# Redesigning a minibinder for RuvC, trial by trial

The target was the bacterial crossover junction endodeoxyribonuclease RuvC.

Target sequence: MIILGIDPGTRIAGYGLIKKKSGQVIHIDNGIIDCQKIETLPGKLEHIFKSVQKLISQFHPTILAIEDIFYAKNVQSTVKLAHTRGIVILAAQMNGLEVHEISPLEVKKAVVGYGRAEKTQVQQMIKLLLKLPQIAEENASDALAVAVCVANSLRPILEKSN

Starting binder sequence: QIQDVPMEFLRLNALSNRAETVEEMEEVLALRRRLMRRIERYIEETEDEEEREEFEQLYEFAKNAYESLEDRYEEAKQ

In silico complex, binder last:
């Protein structure tokens, strides 16, 4: 079972790819989708969509793990996140991935074991869990954390049809 | 074995999140104490300083997760 985690953003999005096998979570790949040189929202959305499609075609995930929208401090930030999330979810749906949306609190509880953890603690634990040579780039690390959270929450019923 | 410790920590986080009863919390607390003792032994036994530092970090995470579940357990008993 291969899980694609996405940390959405309009400047830089993060991605993480992990495998769940025999109760283990195994690192496959991680990186970023860089939109910083793209001036327009439609151009950024196109780049994100095509990049996600490429990841799906290369790694063949069956699950998209993505963080829920919680209230951002301002409406403009929330709207920008909604655009990128929608494009990622559409790419996943068109390719038959199960979409799993999770909260920041669930990610912290799953990865570190308690909800009041700092983001840096989550990133440190991801390095340890996945045996990374160093802490990944922050957006990529957050995407891996979302993927690990989903992998850790999967029920035996979902694995019944292996 | 030493490489199974981070995966066991992850598994115990899932069990903690699912635990709803006092009895379930007690069971997970016992499993977390066993994991913490395993980590302590690895810290004492390893000759690799980088590995020791990583297990010391993991021990700190395990201790914090144990204390968080312990708080929930004490509240559930009331």
């Amino acid at each position: 079972m291969i899980i694609l985690g996405i940390d959405p953003g309009t400047r830089i999005a993060g991605y993480g790819l992990i495998k769940k096998k025999s109760g283990q979570v195994i690192h496959i790949d991680n990186g970023i989708i860089d939109c910083q040189k793209i001036e327009t929202l439609p151009g950024k959305l196109e780049h994100i969509f095509k990049s996600v499609q490429k990841l799906i075609s290369q790694f063949h995930p069956t699950i998209l793990a993505i963080e829920d929208i919680f209230y951002a401090k301002n409406v403009q930030s929330t709207v920008k996140l909604a655009h990128t999330r929608g494009i990622v979810i559409l790419a996943a749906q068109m390719n038959g991935l199960e979409v799993h949306e999770i909260s920041p609190l669930e990610v912290k509880k799953a990865v570190v074991g308690y909800g009041r953890a700092e983001k840096t603690q989550v990133q440190q634990m991801i390095k340890l869990l996945l045996k990374l040579p160093q802490i990944a780039e922050e957006n990529a690390s957050d995407a891996l954390a979302v993927a690990v959270c989903v992998a850790n929450s999967l029920r035996p019923i979902l694995e019944k049809s292996n | 074995q030493i490489q199974d410790v981070p995966m066991e920590f992850l598994r115990l986080n899932a069990l903690s999140n699912r635990a709803e009863t006092v009895e379930e919390m007690e069971e997970v607390l016992a499993l977390r104490r066993r994991l913490m003792r395993r980590i302590e032994r690895y810290i004492e036994e390893t000759e690799d300083e980088e590995e020791r530092e990583e297990f010391e970090q993991l021990y700190e995470f395990a201790k914090n997760a144990y204390e968080s579940l312990e708080d929930r357990y004490e509240e559930a008993k009331q």

Every structure and every effect on binding described here came from computation rather than experiment.

## Trial 1: Leu10 and Asn17

With threonine in place of Leu10 and glutamate in place of Asn17, both on the binder's first helix, the design ranked about the same as the start, which remained the incumbent. Leu10 had rested against the target's Val25, Leu129, Val148 and Asn152. The smaller threonine packed only on Leu129, though it hydrogen-bonded to Asn152. Meanwhile Glu17 turned a glancing contact with the target's Lys109 into a salt bridge, which may have offset the lost packing.

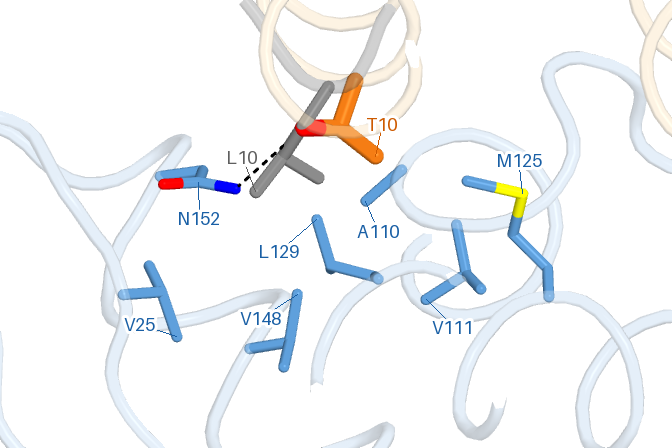
Threonine in place of Leu10 near the target's Val25, Leu129 and Asn152, with the old side chain gray, the new one orange and target residues blue. The close-ups each come from a single predicted structure, whose polar contacts are dashed; only those that persist from model to model count as bonds in the text.

## Trial 2: Phe9, Phe61 and Ala65

Alanine in place of Phe9, serine in place of Phe61 and histidine in place of Ala65 ranked far worse. The phenylalanines had converged from the first and third helices on the target's Val112 and Met125, while Ala65 sat against its Gly113. The mutant could not be placed reliably on RuvC. Stripping away hydrophobic cover or crowding the glycine could each have been responsible.

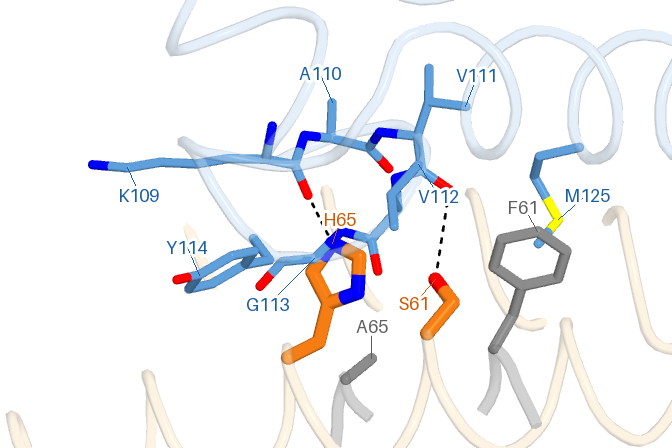
Serine in place of Phe61 and histidine in place of Ala65, with the target's Val112, Gly113 and Met125.

## Trial 3: Ala14 and Arg18

The ranking hardly moved with tyrosine in place of Ala14 and threonine in place of Arg18, so neither was kept. Both original residues, on the first helix, had only grazed the region around the target's Asn152. Tyr14 settled against Asn152 and neighbouring Ser153, but Thr18 found no lasting partner and the binder's Leu10 slipped off the target's Val25.

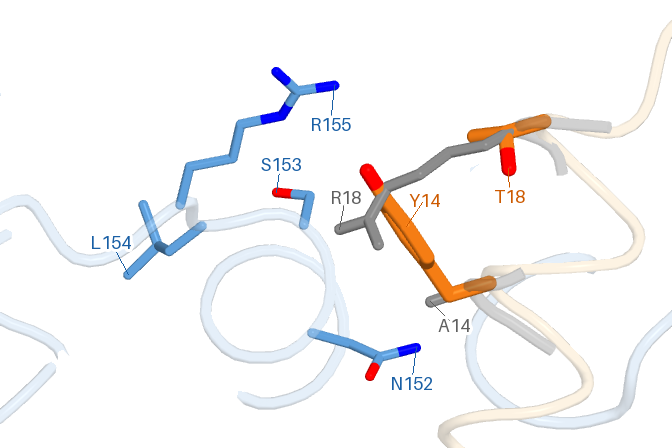
Tyrosine in place of Ala14 and threonine in place of Arg18, beside the target's Asn152, Ser153 and Leu154.

## Trial 4: Asn64 and Ser68

On the third helix, tryptophan in place of Asn64 and tyrosine in place of Ser68 ranked worse. Both rings leaned on Tyr114 in a target loop, and Trp64 also reached the target's Gln121, but Asn64's hydrogen bond to Tyr114 disappeared. The added contacts did not explain the decline, though so much bulk may have fitted awkwardly beside the loop.

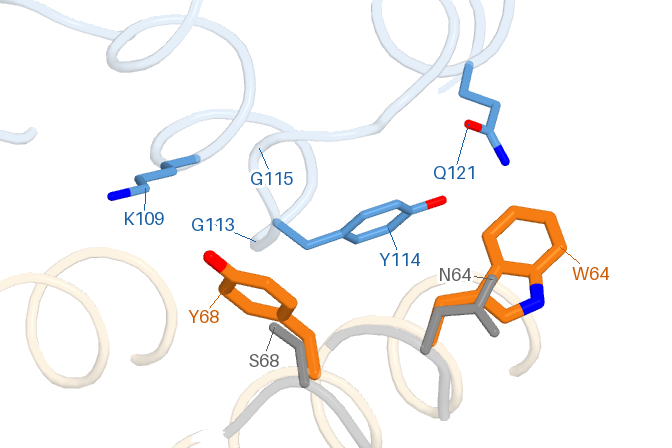
Tryptophan in place of Asn64 and tyrosine in place of Ser68, near the target's Tyr114 and Gln121.

## Trial 5: Pro6, Met7 and Ala65

Next came tryptophan in place of Pro6, phenylalanine in place of Met7 and histidine in place of Ala65, a combination that ranked far worse. Pro6 and Met7, early in the first helix, had both touched the target's Leu129, with Met7 extending to its Gln24 and Val25. No trustworthy arrangement of the new complex emerged. Every mutation added bulk, suggesting crowding, and His65 was a suspect shared with trial 2, though untested alone.

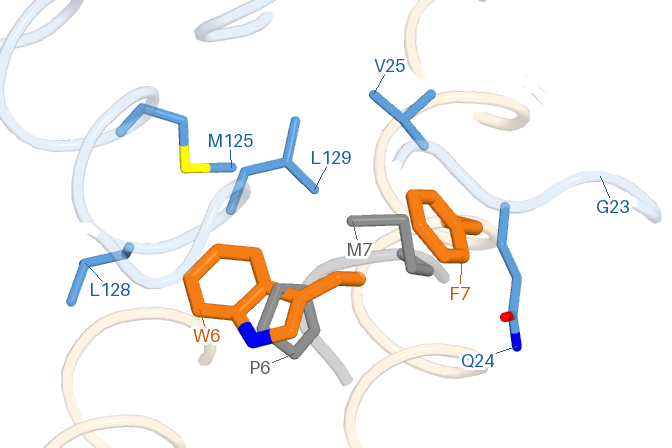
Tryptophan in place of Pro6 and phenylalanine in place of Met7, with the target's Gln24, Val25 and Leu129.

## Trial 6: Met7 and Ser68

The design ranked worse with tyrosine in place of Met7 and leucine in place of Ser68. Tyr7 kept methionine's partners and added a hydrogen bond to the target's Val25 backbone, while Leu68 met the target's Tyr114. The cost may have lain elsewhere: the binder's Leu10 lost Val25, and its Asn13 lost a hydrogen bond to the target's Val111 backbone.

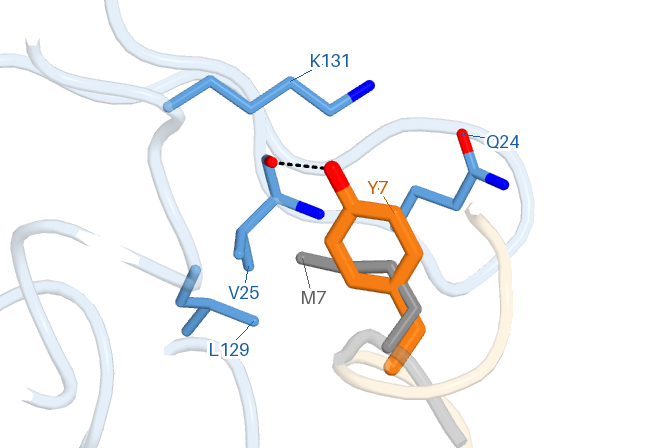
Tyrosine in place of Met7, beside the target's Gln24, Val25 and Leu129.

## Trial 7: Leu10 and Asn64

Tryptophan in place of Leu10, together with glycine in place of Asn64, ranked better and became the incumbent. Trp10 retained the target's Val25, Leu129, Val148 and Asn152 and also reached its Ala151, plausibly filling this largely hydrophobic patch more completely. Nearby, the binder's Arg11 gained a hydrogen bond to the target's Gly23 backbone, and the backbone of binder Ala14 bonded to Asn152. Gly64 all but let go of the target's Tyr114, so the old hydrogen bond there appeared dispensable. Neither mutation could be credited separately.

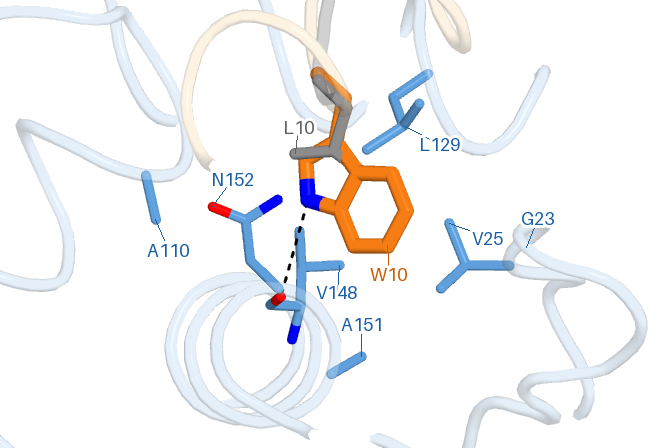
Tryptophan in place of Leu10, among the target's Val25, Leu129, Val148, Ala151 and Asn152.

## Trial 8: Gly64 and Ala65

Against the new incumbent, serine in place of Gly64 and glutamine in place of Ala65 ranked far worse. Ser64 made no persistent contact. Gln65 stayed on the target's Gly113, hydrogen-bonded to its backbone and reached adjacent Tyr114. However, the binder's Asn13 stopped packing on the target's Ala110, and Ala14 lost its bond to the target's Asn152. Alanine facing glycine lets backbones approach closely, so a longer side chain may have disturbed the fit, consistent with the His65 designs.

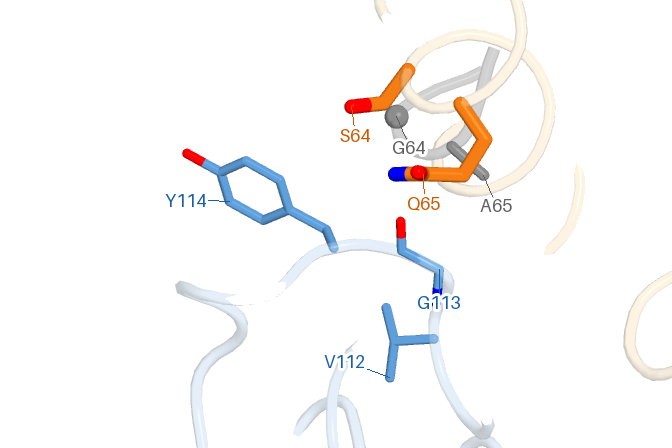
Serine in place of Gly64 and glutamine in place of Ala65, near the target's Gly113 and Tyr114.

## Trial 9: Pro6, Phe61 and Ser68

A design with alanine in place of Pro6, methionine in place of Phe61 and glutamate in place of Ser68 ranked better, and all three mutations were carried forward. The incumbent's Pro6 had packed on the target's Leu128, whereas Ala6 covered Leu129 too. The binder's tip also engaged: Ile2 met Leu128, while Gln3 hydrogen-bonded to the Leu129 backbone and lay against the target's Lys131. Removing proline's backbone constraint may have allowed this.

Flexible Met61 preserved phenylalanine's contacts with the target's Val112, Gln121 and Met125, giving up Gln124, and Glu68 touched the target's Tyr114 as serine had. The individual contributions remained unresolved.

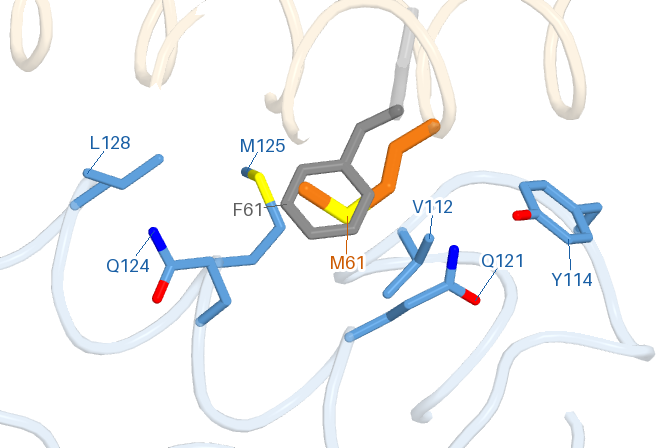
Methionine in place of Phe61, with the target's Val112, Gln121, Gln124 and Met125.

## Trial 10: Arg11, Ala14 and Met61

Lysine in place of Arg11, proline in place of Ala14 and tryptophan in place of Met61 ranked far worse. Lys11 and Pro14 touched the target's Gly23 and Asn152, respectively, without their predecessors' hydrogen bonds. Trp61 spread onto the target's Gln124 and Leu128, while binder Ala6 lost its leucine partners and binder Asn13 its bond to the target's Val111. Proline may have distorted the first helix, or tryptophan may have nudged it aside.

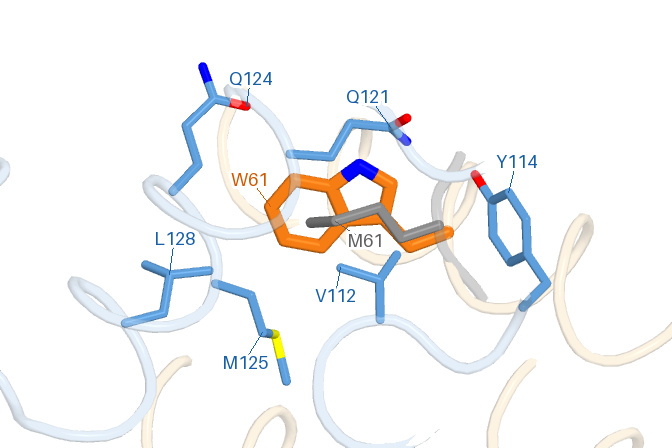
Tryptophan in place of Met61, among the target's Val112, Gln124, Met125 and Leu128.

## Trial 11: Ile2, Asn13 and Arg18

With alanine in place of Ile2, arginine in place of Asn13 and lysine in place of Arg18, the binder ranked far worse. Ala2 scarcely reached the target's Leu128. Compact Asn13 had hydrogen-bonded to the target backbone at Ala110 and Val111; arginine dropped the Val111 bond while reaching the target's Lys109 and Asn152. Lys18 lost Arg18's bonds to the target backbone at Asn152 and Leu154. The binder's Gln3, Trp10 and Ala14 shed existing hydrogen bonds too, suggesting that the new contacts could not replace a well-fitted polar network.

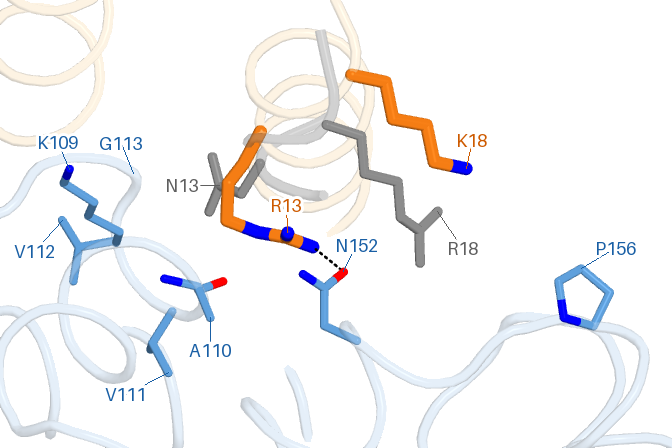
Arginine in place of Asn13 and lysine in place of Arg18, near the target's Ala110, Val111 and Asn152.

## Trial 12: Ile2 and Ala14

Valine in place of Ile2 and glycine in place of Ala14 ranked roughly level with the incumbent, which stayed. Valine, also branched and hydrophobic, held on to the target's Leu128. Gly14 lost the bond to the target's Asn152, and binder Arg18 its bond to the target's Leu154. Fresh packing by the binder's Ala6 and Leu58, on the target's Met125 and Leu128 respectively, may have compensated.

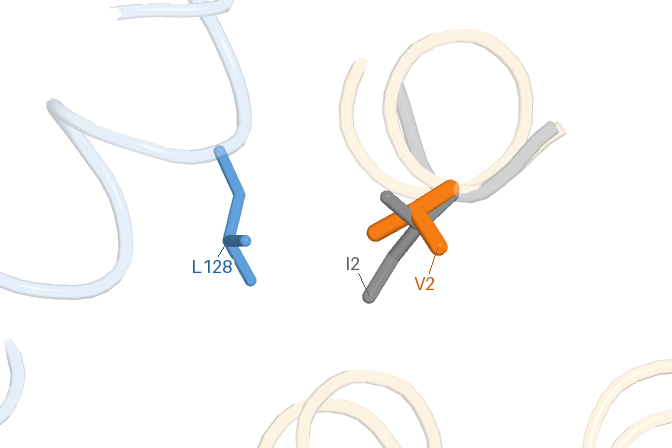
Valine in place of Ile2, beside the target's Leu128.

## Trial 13: Ala6 and Glu60

Putting tyrosine in place of Ala6 and phenylalanine in place of Glu60 gave a design that ranked far worse. Phe60, like the glutamate before it, only skimmed the target. Tyr6 kept the target's Leu128 but traded Leu129 for Met125, and the binder lost both Ile2's packing and Gln3's hydrogen bond. A large ring at position 6 may have pried the binder's tip away, a reading compatible with Trp6 in trial 5.

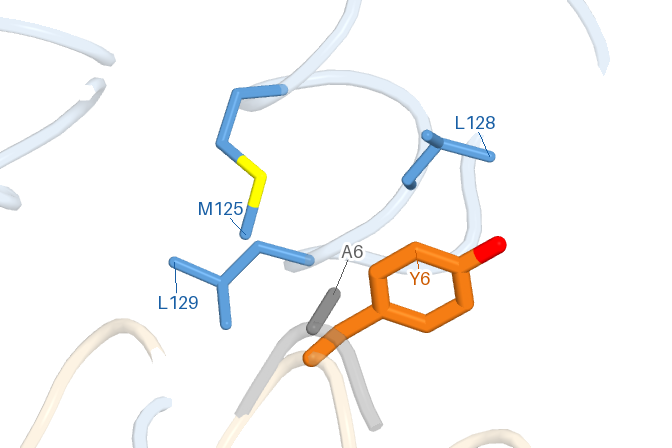
Tyrosine in place of Ala6, with the target's Met125, Leu128 and Leu129.

## Trial 14: Trp10, Arg11 and Glu54

Tyrosine in place of Trp10 and asparagine in place of both Arg11 and Glu54 ranked about the same and were not adopted. Tyr10 gave up the target's Ala151 but kept the remaining patch, adding hydrogen bonds to the target backbone at Val148 and Asn152. Asn11 preserved the bond to the target's Gly23. On the third helix, Asn54 exchanged a salt bridge with the target's Lys127 for a hydrogen bond to its Gln124 and packing on its Leu128. Together, these looked like even trades.

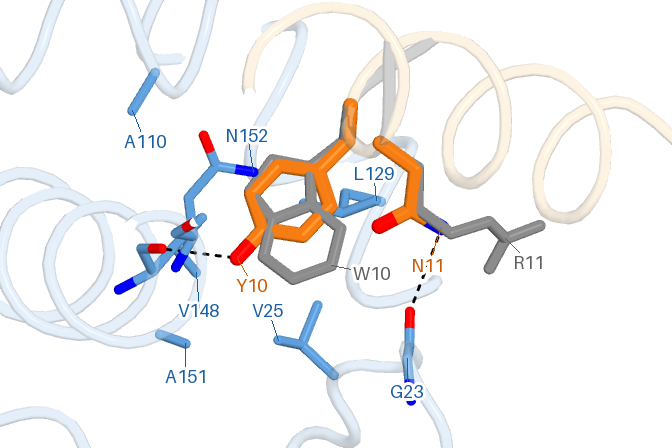
Tyrosine in place of Trp10 and asparagine in place of Arg11, near the target's Gly23, Val148 and Asn152.

## Trial 15: Trp10 and Glu27

Pairing tyrosine in place of Trp10 with alanine in place of Glu27 left the ranking essentially unchanged, and the incumbent stood. Position 27, on the binder's second helix, had no stable target contact before or after. Tyr10 repeated its interactions from trial 14, although binder Ala14 lost its bond to the target's Asn152. This cleaner comparison suggested that either aromatic residue suited the patch.

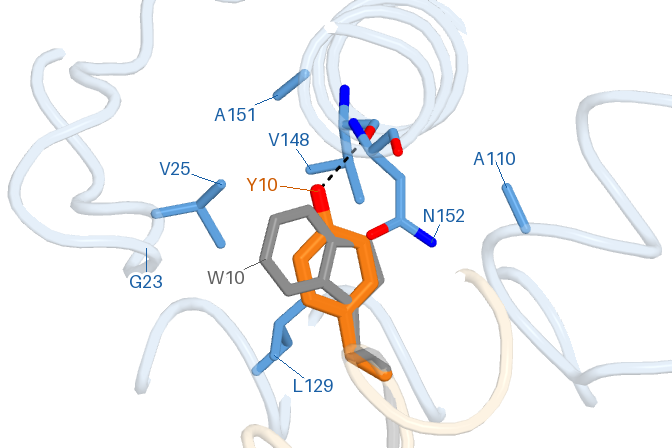
Tyrosine in place of Trp10, among the target's Val25, Leu129, Val148 and Asn152.

## Trial 16: Ile2, Asn17 and Gly64

The binder ranked worse with glycine in place of Ile2, histidine in place of Asn17 and methionine in place of Gly64. Gly2 abandoned the target's Leu128, His17 lost asparagine's faint contacts, and Met64 gained packing on the target's Tyr114. The binder's Ala14 and Arg18 also lost hydrogen bonds, but those same losses had been tolerated in trial 12. Missing hydrophobic contact at position 2 or added bulk at 64 therefore seemed likelier causes.

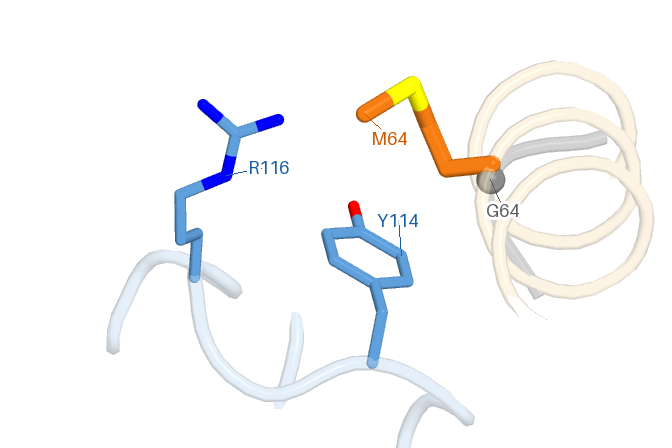
Methionine in place of Gly64, beside the target's Tyr114 and Arg116.

## The final design

The best design overall came from trial 9 and ranked better than the start, with a confidently predicted interface. It carried alanine in place of Pro6, tryptophan in place of Leu10, methionine in place of Phe61, glycine in place of Asn64 and glutamate in place of Ser68.

Final binder sequence: QIQDVAMEFWRLNALSNRAETVEEMEEVLALRRRLMRRIERYIEETEDEEEREEFEQLYEMAKGAYEELEDRYEEAKQ

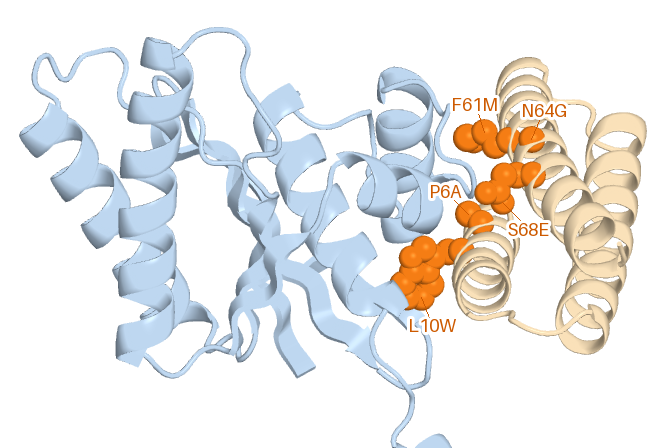
The whole final complex, with the target pale blue, the binder pale orange and side chains that differ from the start as orange spheres.

## What RuvC wanted from a binder

The predictions favored hydrophobic contact from the first and third helices. Tryptophan or tyrosine at binder position 10 covered the target's Val25, Leu129 and Val148, with binder Met7 alongside. The binder's Phe9 and a methionine or phenylalanine at 61 covered the target's Val112 and Met125, while isoleucine or valine at position 2 suited the target's Leu128.

They also favored polar side chains able to reach the target backbone: Asn13 for the target's Ala110 and Val111, arginine or asparagine at 11 for its Gly23, Gln3 for its Leu129 and Arg18 for its Asn152. The salt bridge from binder Glu54 appeared replaceable.

Elsewhere, the predictions leaned toward small residues, especially alanine at binder positions 6 and 65. Designs ranked worse with large rings at 6 or 7, bulk at 64 or 65, proline at 14, arginine at 13, or small residues at both 9 and 61. Because those mutations always came with others, they were patterns to avoid rather than individually established causes of weaker predicted binding.